Interviewer: Which surface of the target does this binder cover?

Designer: The extended N-terminal segment and a separate strand further along the chain. The target is an iron-sulfur cluster assembly accessory protein from Gammaproteobacteria, and the 64-residue minibinder pairs a strand with each of those stretches. Every structure and binding effect here is computed rather than measured.

Interviewer: The target sequence is: MTVQTFIPDQSITLTPAAIKHMAAEVSKQDGASAVRISVKPSGCSGFMYDMELVSAPQTDDITIQAADNLTVYLAQDSLTILQGTELDYVKQGLNSILQFRNPNATSECGCGESFSVTK

The starting binder, our first baseline, is: SNPIGARMLPKDREEFLRRIRLIRKKYGFYWIEYPDPKDGYVYIDPVYDPKYKDFVDVVKRIAQ

Modelled complex:
């Protein structure tokens, strides 16, 4: 076996709490085997996080094998916007939520799921 | 720090991942596989806990 080295781009980071929560969500949904993360345009603040339970990657997805029981796909065209983001599962009052801590985000829309990036 | 990823021919991918799985349970890390940039190689970035600062050398040893 011959292996060469390379310097990878920074990707996203998943906390143990986020991994546990997402693995549980995949196990509950019949037909799902992974979570897919991307960003999509939003008229509110430019972008919105998109998370789906899926059974297969899309072409050119980045594959994160986060645990034996959790595969996460990341849309390659979303990597620049998501680069350096930490995804955590945190308690907010009596509920728990997945939280994106994105260093590229400069504001969040009042709808709570949208963000913008600026230069 | 500069994290170091591994690139290999497709025929070596499964053995590389098999060796990584043997050690990931001990070191508490996961890996990222990037899509082929059209050069025919597999690109894998093992993401490790910073407290295992010498893990880069272990990845190189796994590859040998």
């Amino acid at each position: 076996m011959t292996v060469q080295t390379f310097i990878p781009d920074q990707s996203i980071t998943l906390t143990p709490a986020a991994i546990k929560h997402m693995a549980a969500e995949v196990s509950k949904q019949d037909g799902a085997s992974a979570v897919r993360i991307s960003v999509k345009p939003s008229g509110c603040s430019g972008f919105m996080y998109d998370m789906e339970l899926v059974s297969a990657p899309q072409t050119d997805d980045i594959t994160i094998q986060a645990a034996d029981n959790l595969t996460v796909y990341l849309a390659q065209d979303s990597l620049t916007i998501l680069q350096g983001t930490e995804l955590d599962y945190v308690k907010q009052g009596l509920n728990s939520i997945l939280q994106f801590r994105n260093p590229n985000a400069t504001s969040e829309c009042g709808c709570g799921e949208s963000f913008s990036v600026t230069k | 720090s500069n994290p170091i990823g591994a690139r290999m021919l497709p025929k070596d991918r499964e053995e590389f991942l098999r060796r990584i799985r043997l050690i990931r349970k001990k070191y508490g890390f996961y890996w990222i596989e990037y899509p082929d940039p059209k050069d025919g190689y597999v690109y894998i970035d093992p993401v490790y806990d910073p407290k295992y600062k010498d893990f880069v050398d272990v990845v190189k040893r796994i590859a040998q």

Take the binder substitutions A6R, Y43E and A63I. A6 grazes target V3, Q4 and F6, Y43 rests against F6, and A63 against V3. For binding, is this mutant an upgrade or a downgrade?

Designer: A large predicted downgrade, with no reliable placement on the target. Bulk near target V3 or a charge beside F6 may be responsible.

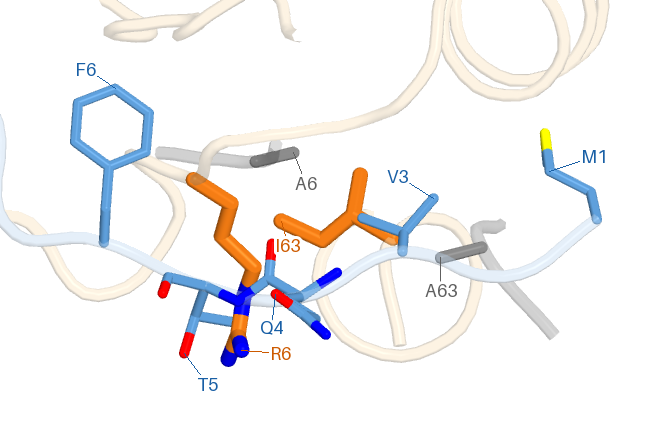
A6R and A63I laid onto the baseline pose near target V3 and F6, with old side chains gray, new ones orange and target residues blue. Throughout, dashed lines are the polar contacts of just the one model drawn; the text goes by what most predictions agree on, which may be fewer bonds.

Interviewer: Binder G5 pairs its backbone with target F6, Y43 leans on that residue, and R24 forms a salt bridge with target D68. What's the binding verdict on G5R, R24A and Y43F?

Designer: Unfavorable: much weaker predicted binding, and an uncertain pose. Arginine may not fit where glycine brings the strands together.

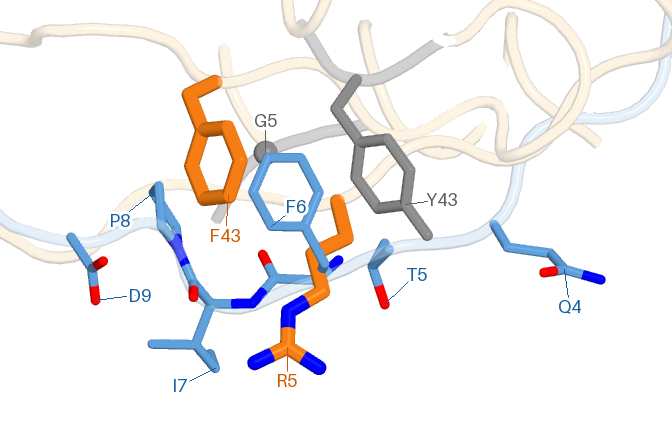
G5R and Y43F overlaid on the baseline pose, around target F6.

Interviewer: Binder I4 contacts target T5, E33 pairs backbones with T63, and D45 meets P8. True or false: I4L, E33A and D45T would boost affinity.

Designer: False; predicted affinity drops sharply, leaving no dependable pose. Alanine, a poorer strand former, might loosen the pairing with target T63.

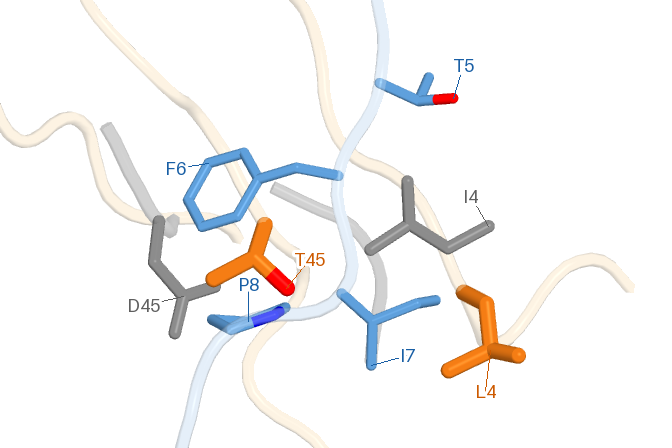
I4L and D45T overlaid on the baseline pose, near target T5 and P8.

Interviewer: Consider D45E, P46L and V56E. Binder D45 touches target P8, while P46 and V56 have no lasting target contact. Upgrade or downgrade?

Designer: A large predicted upgrade, and this becomes the baseline. E45 stays against target P8, E56 brushes I7, and L46 remains off the interface. Binder M8 now reaches target V3, and Y30 and A63 hydrogen-bond to the backbone of target I12 and V3, although binder R7 and Y34 lose some packing. The benefit may be indirect, through how the binder settles.

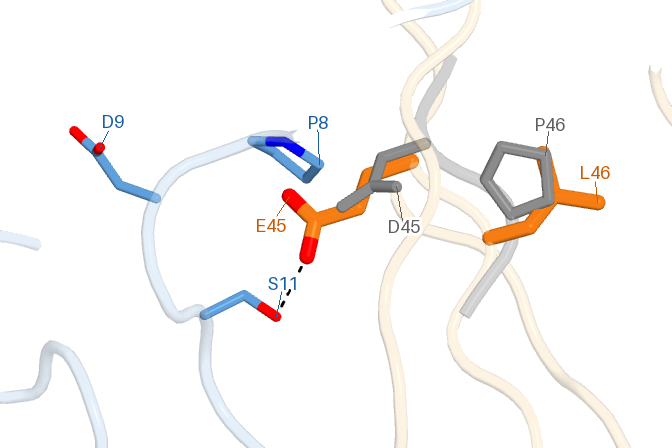
D45E and P46L, with target P8, D9 and S11.

Interviewer: Binder I4 meets target T5 and E45 meets P8, while R24 engages target Q65, A67 and D68. What's the verdict on I4L, R24K and E45D?

Designer: Favorable: stronger predicted binding, so all three carry forward. D45 keeps target P8, but L4 only skims T5, F6 and P8, and K24 hardly reaches D68. The salt bridge and the recently gained hydrogen bonds disappear, so the contacts don't explain this gain.

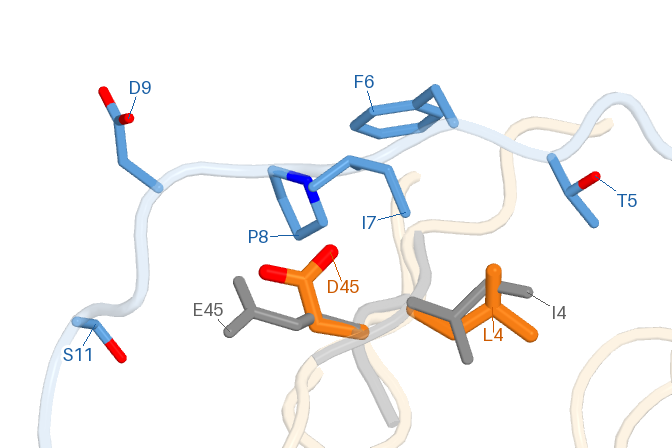
E45D and I4L, near target T5, F6 and P8.

Interviewer: Binder L4 skims target T5, F6 and P8, A6 grazes V3, Q4 and F6, and D45 meets P8. True or false: L4A, A6R and D45E would raise affinity.

Designer: False; computed affinity goes down. R6 lies against target V3 and T5 and E45 retains P8, but A4 loses contact and binder K60 leaves target T5. Perhaps the arginine displaces that lysine.

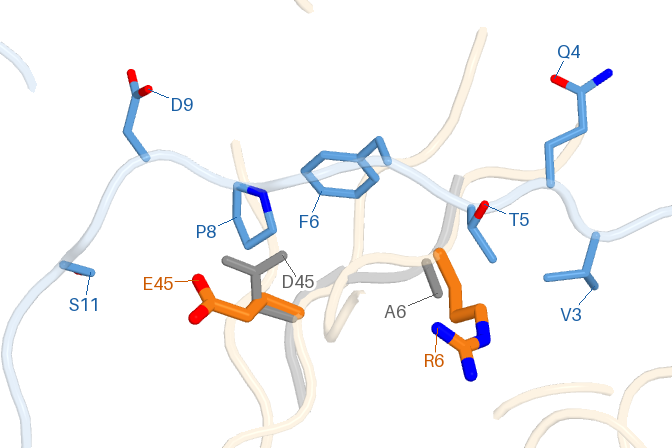
A6R and D45E, with target V3, T5 and P8.

Interviewer: Now G5N, R19I and I32M. Binder G5 pairs with target F6, R19 covers M1, and I32 sits against I64. Is that an upgrade or a downgrade?

Designer: A steep downgrade in the prediction. N5 keeps the pairing and adds target P8 and D9, and M32 adds S11 and I62. However, I19 nearly loses target M1, and binder D45 and K60 lose their partners. The added contacts may come at the cost of overall fit.

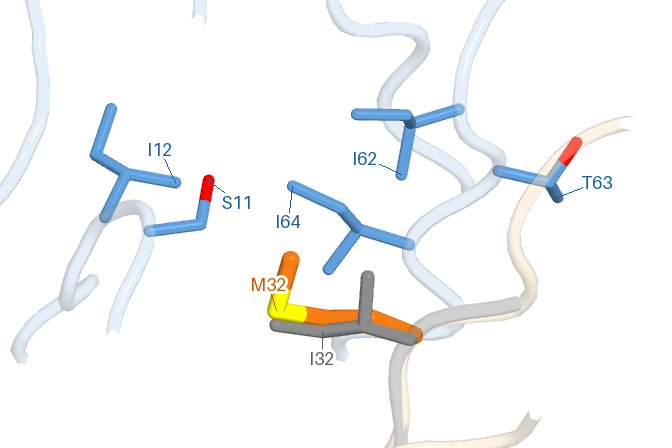
I32M beside target S11, I62 and I64.

Interviewer: Binder K24 brushes target D68, E33 pairs with T63, and P35 nestles among D60, D61, I62 and Q76. Your verdict on K24R, E33V and P35L?

Designer: Unfavorable: far weaker modelled binding, without a trustworthy pose. Earlier baselines tolerate R24, so suspicion falls on the other two substitutions.

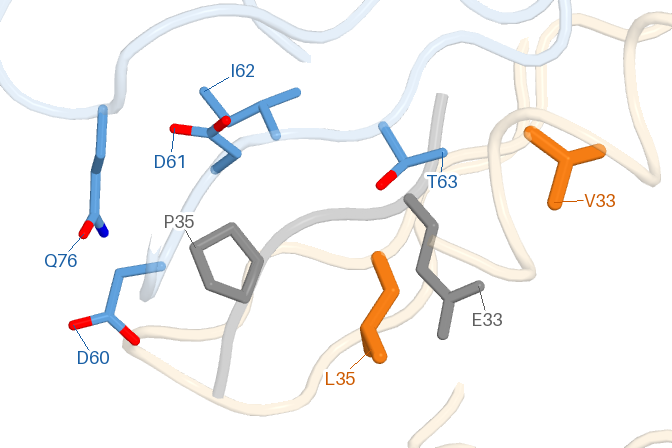
P35L and E33V overlaid on the baseline pose, near target I62, T63 and Q76.

Interviewer: Binder A6 lightly contacts target V3, P35 fills that niche by I62, and D45 meets P8. True or false: A6L, P35V and D45N would improve affinity.

Designer: False; expected affinity falls a long way. L6 rests on target V3 and N45 on P8, but V35 merely grazes Q76, and binder F16 loses target V3. Leucine may crowd out F16 while valine leaves the niche unfilled.

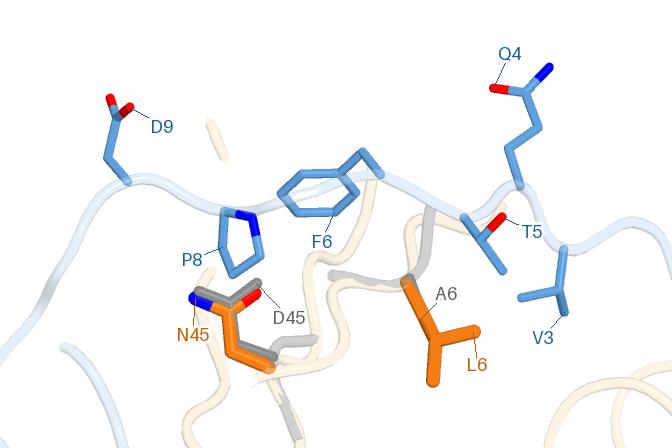
A6L and D45N, with target V3 and P8.

Interviewer: Take S1T, P3F and R7K. Binder S1 skims target Q10 and T13, P3 contacts P8 and Q10, and R7 hydrogen-bonds with Q4. Upgrade or downgrade?

Designer: Neither; a predicted sideways move, so the baseline stays. T1 settles against target T13 and F3 adds S11 and T13, while K7 keeps only the backbone bond to Q4. The gains and the loss may cancel.

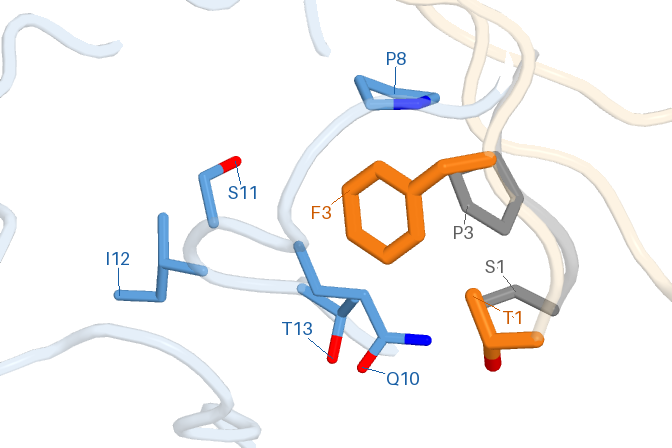
P3F and S1T, near target P8, Q10 and T13.

Interviewer: Binder P3 lies on target P8 and Q10, E15 on M1, and P35 in its niche. What's the binding verdict on P3H, E15N and P35N?

Designer: Unfavorable: much weaker computed binding. N15 holds target M1, but H3 loses Q10 and N35 has no stable partner. Vacating the proline's niche is a plausible cause.

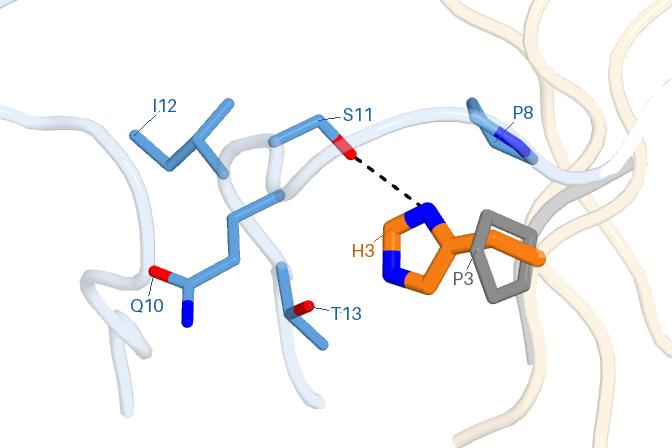
P3H, with target P8 and Q10.

Interviewer: Binder P3 and P35 have those same partners, and I32 meets target I64. True or false: P3V, I32L and P35F would boost affinity.

Designer: False; predicted affinity plunges. V3 trades target Q10 for S11 and L32 adds I12 and I62, yet F35 only brushes Q76. A large hydrophobic side chain apparently cannot stand in for proline's compact ring and constrained backbone.

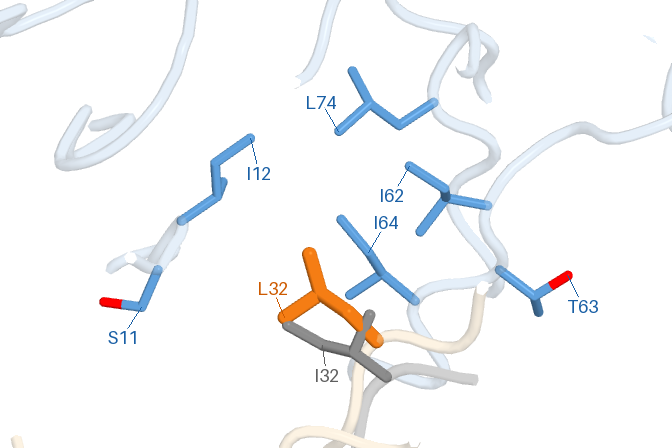
I32L among target I12, I62 and I64.

Interviewer: How about L4F, G5N and F16L? Binder L4 skims target T5, G5 pairs with F6, and F16 spans M1 and V3. Upgrade or downgrade?

Designer: A major predicted downgrade. F4 contacts target T5, and N5 touches F6 and P8 but loses the backbone bond. Binder L16 and M8 lose target V3, while binder P3 and D45 lose target P8. A side chain at position 5 may push the strands out of alignment.

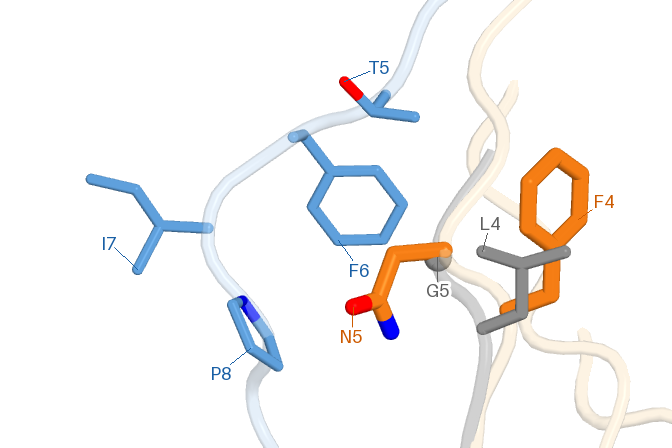
G5N and L4F along target T5 to P8.

Interviewer: Binder M8 covers target V3, E15 meets M1, and P35 sits by I62. What's the verdict on M8F, E15F and P35Y?

Designer: Unfavorable: far weaker expected binding, with no convincing arrangement of the complex. The aromatic rings may be too bulky, though their effects cannot be separated.

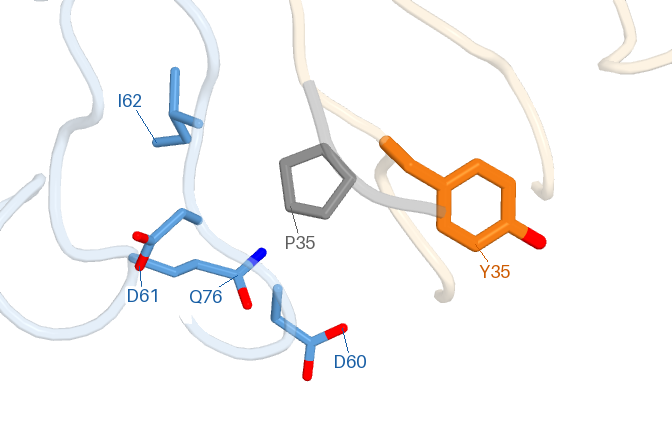
P35Y, with target D60, D61, I62 and Q76.

Interviewer: Binder A6 grazes target V3, M8 rests on it, and I32 meets I64. True or false: A6I, M8N and I32F would increase affinity.

Designer: False; modelled affinity is much lower and the pose is unreliable. Polar asparagine probably suits target V3 poorly, and the other two may crowd the paired strands.

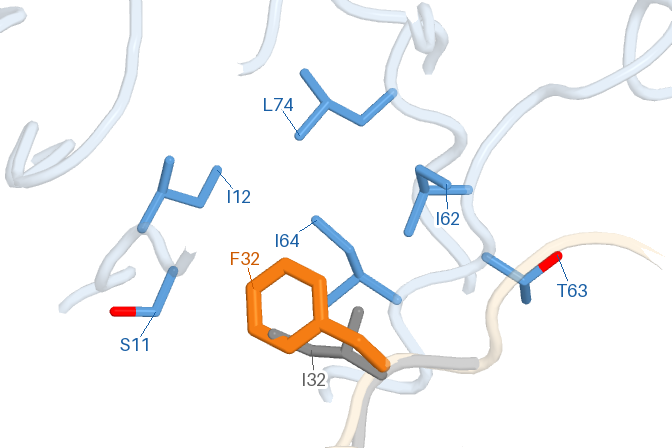
I32F, with target I12, I62 and I64.

Interviewer: Consider M8Y, P35N and A63M. Binder M8 and A63 both contact target V3, and P35 occupies its niche. An upgrade or a downgrade?

Designer: A severe computed downgrade, with the binder's placement unresolved. Enlarging both neighbors of target V3 may compound the loss of proline.

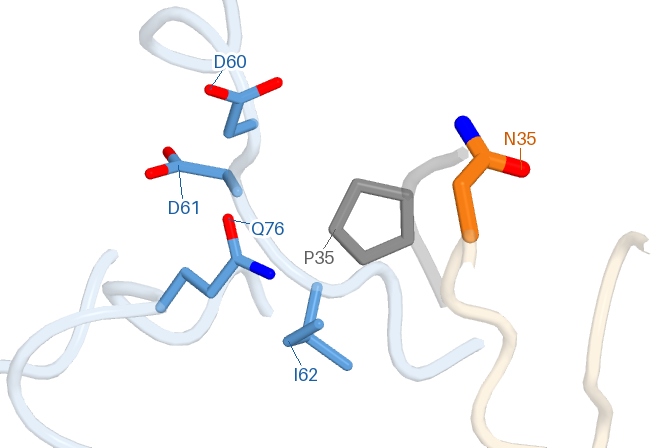
P35N, with target D60, I62 and Q76.

Interviewer: Binder L9 brushes target T2 and I32 meets I64. Binder Y30 hydrogen-bonds to the backbone of target L14 and lies against I19, I64 and A66. Your verdict on L9Y, Y30S and I32V?

Designer: Unfavorable: much weaker predicted binding. Y9 and V32 keep the old contacts, but S30 retains only target A66. Serine has a hydroxyl too, but probably lacks the reach for that bond, and has no ring to cover the hydrophobic patch.

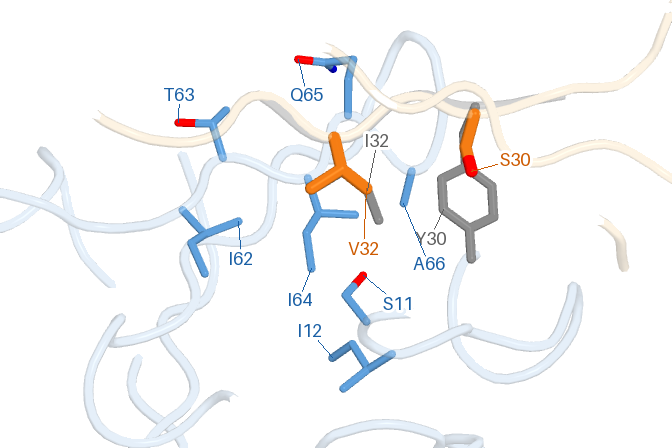
Y30S and I32V, near target I64 and A66.

Interviewer: Binder D12 touches target M1 and hydrogen-bonds to the T2 backbone, Y43 meets F6, and A63 meets V3. True or false: D12I, Y43F and A63L would boost affinity.

Designer: False; predicted affinity falls steeply, and no credible pose emerges. Isoleucine's side chain cannot hydrogen-bond, and leucine may overfill the space by target V3.

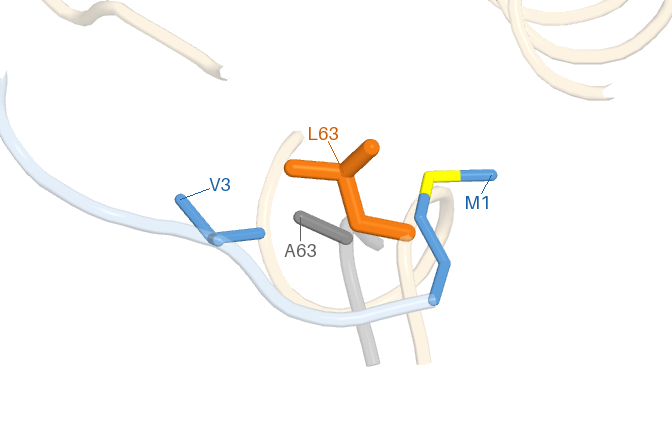
A63L, with target M1 and V3.

Interviewer: Take S1N, D12Y and P35V. Binder S1 skims target Q10 and T13, D12 holds M1 and T2, and P35 sits by I62. Upgrade or downgrade?

Designer: A large predicted downgrade, again with an uncertain pose. Replacing D12 and P35 together may loosen both parts of the interface.

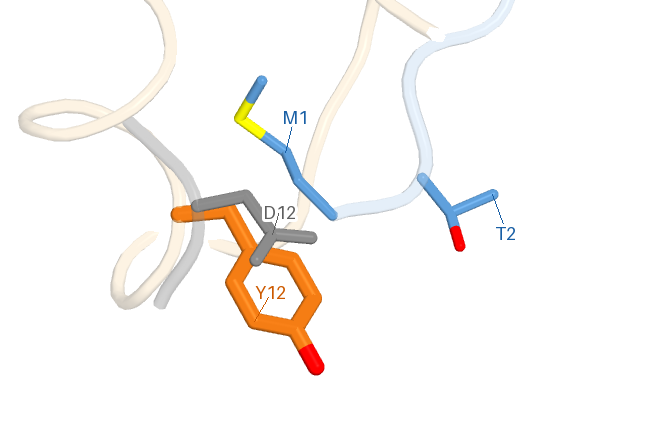
D12Y overlaid on the baseline pose, beside target M1 and T2.

Interviewer: Which design comes out best overall?

Designer: The baseline carrying I4L, R24K, P46L and V56E, with position 45 back to aspartate. It is predicted to bind far better than the start, through a confidently modelled interface.

Its sequence is: SNPLGARMLPKDREEFLRRIRLIKKKYGFYWIEYPDPKDGYVYIDLVYDPKYKDFEDVVKRIAQ

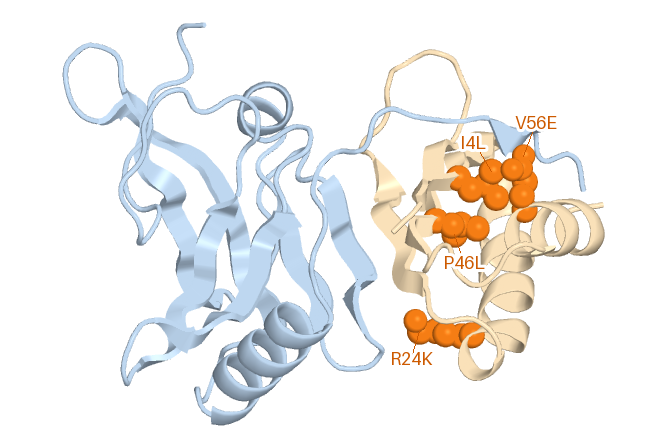
The whole final complex, with the target pale blue, the binder pale orange and side chains that differ from the start as orange spheres.

Interviewer: So what does this target want from a binder?

Designer: The predictions favor keeping both strand pairings: binder G5 and R7 with target F6 and Q4, and binder W31 and E33 with target Q65 and T63. Around target M1 to V3, they favor the binder's hydrophobic M8 and F16, hydrogen-bonding D12, and small A6 and A63. Binder Y43 covers target F6, and either acidic residue at binder position 45 can sit against target P8.

Along the other target strand, they favor the binder's Y30 for its ring and hydroxyl, I32 against target I64, and P35 in the niche by target I62 and Q76.

They argue against giving binder position 5 a side chain, enlarging 6 or 63, shrinking 30, or replacing P35. These are inferences, since every mutant combines substitutions. Extra contacts alone are a poor guide: the predicted gains come from mutants that alter the edge of the interface or positions outside it while leaving these central residues in place.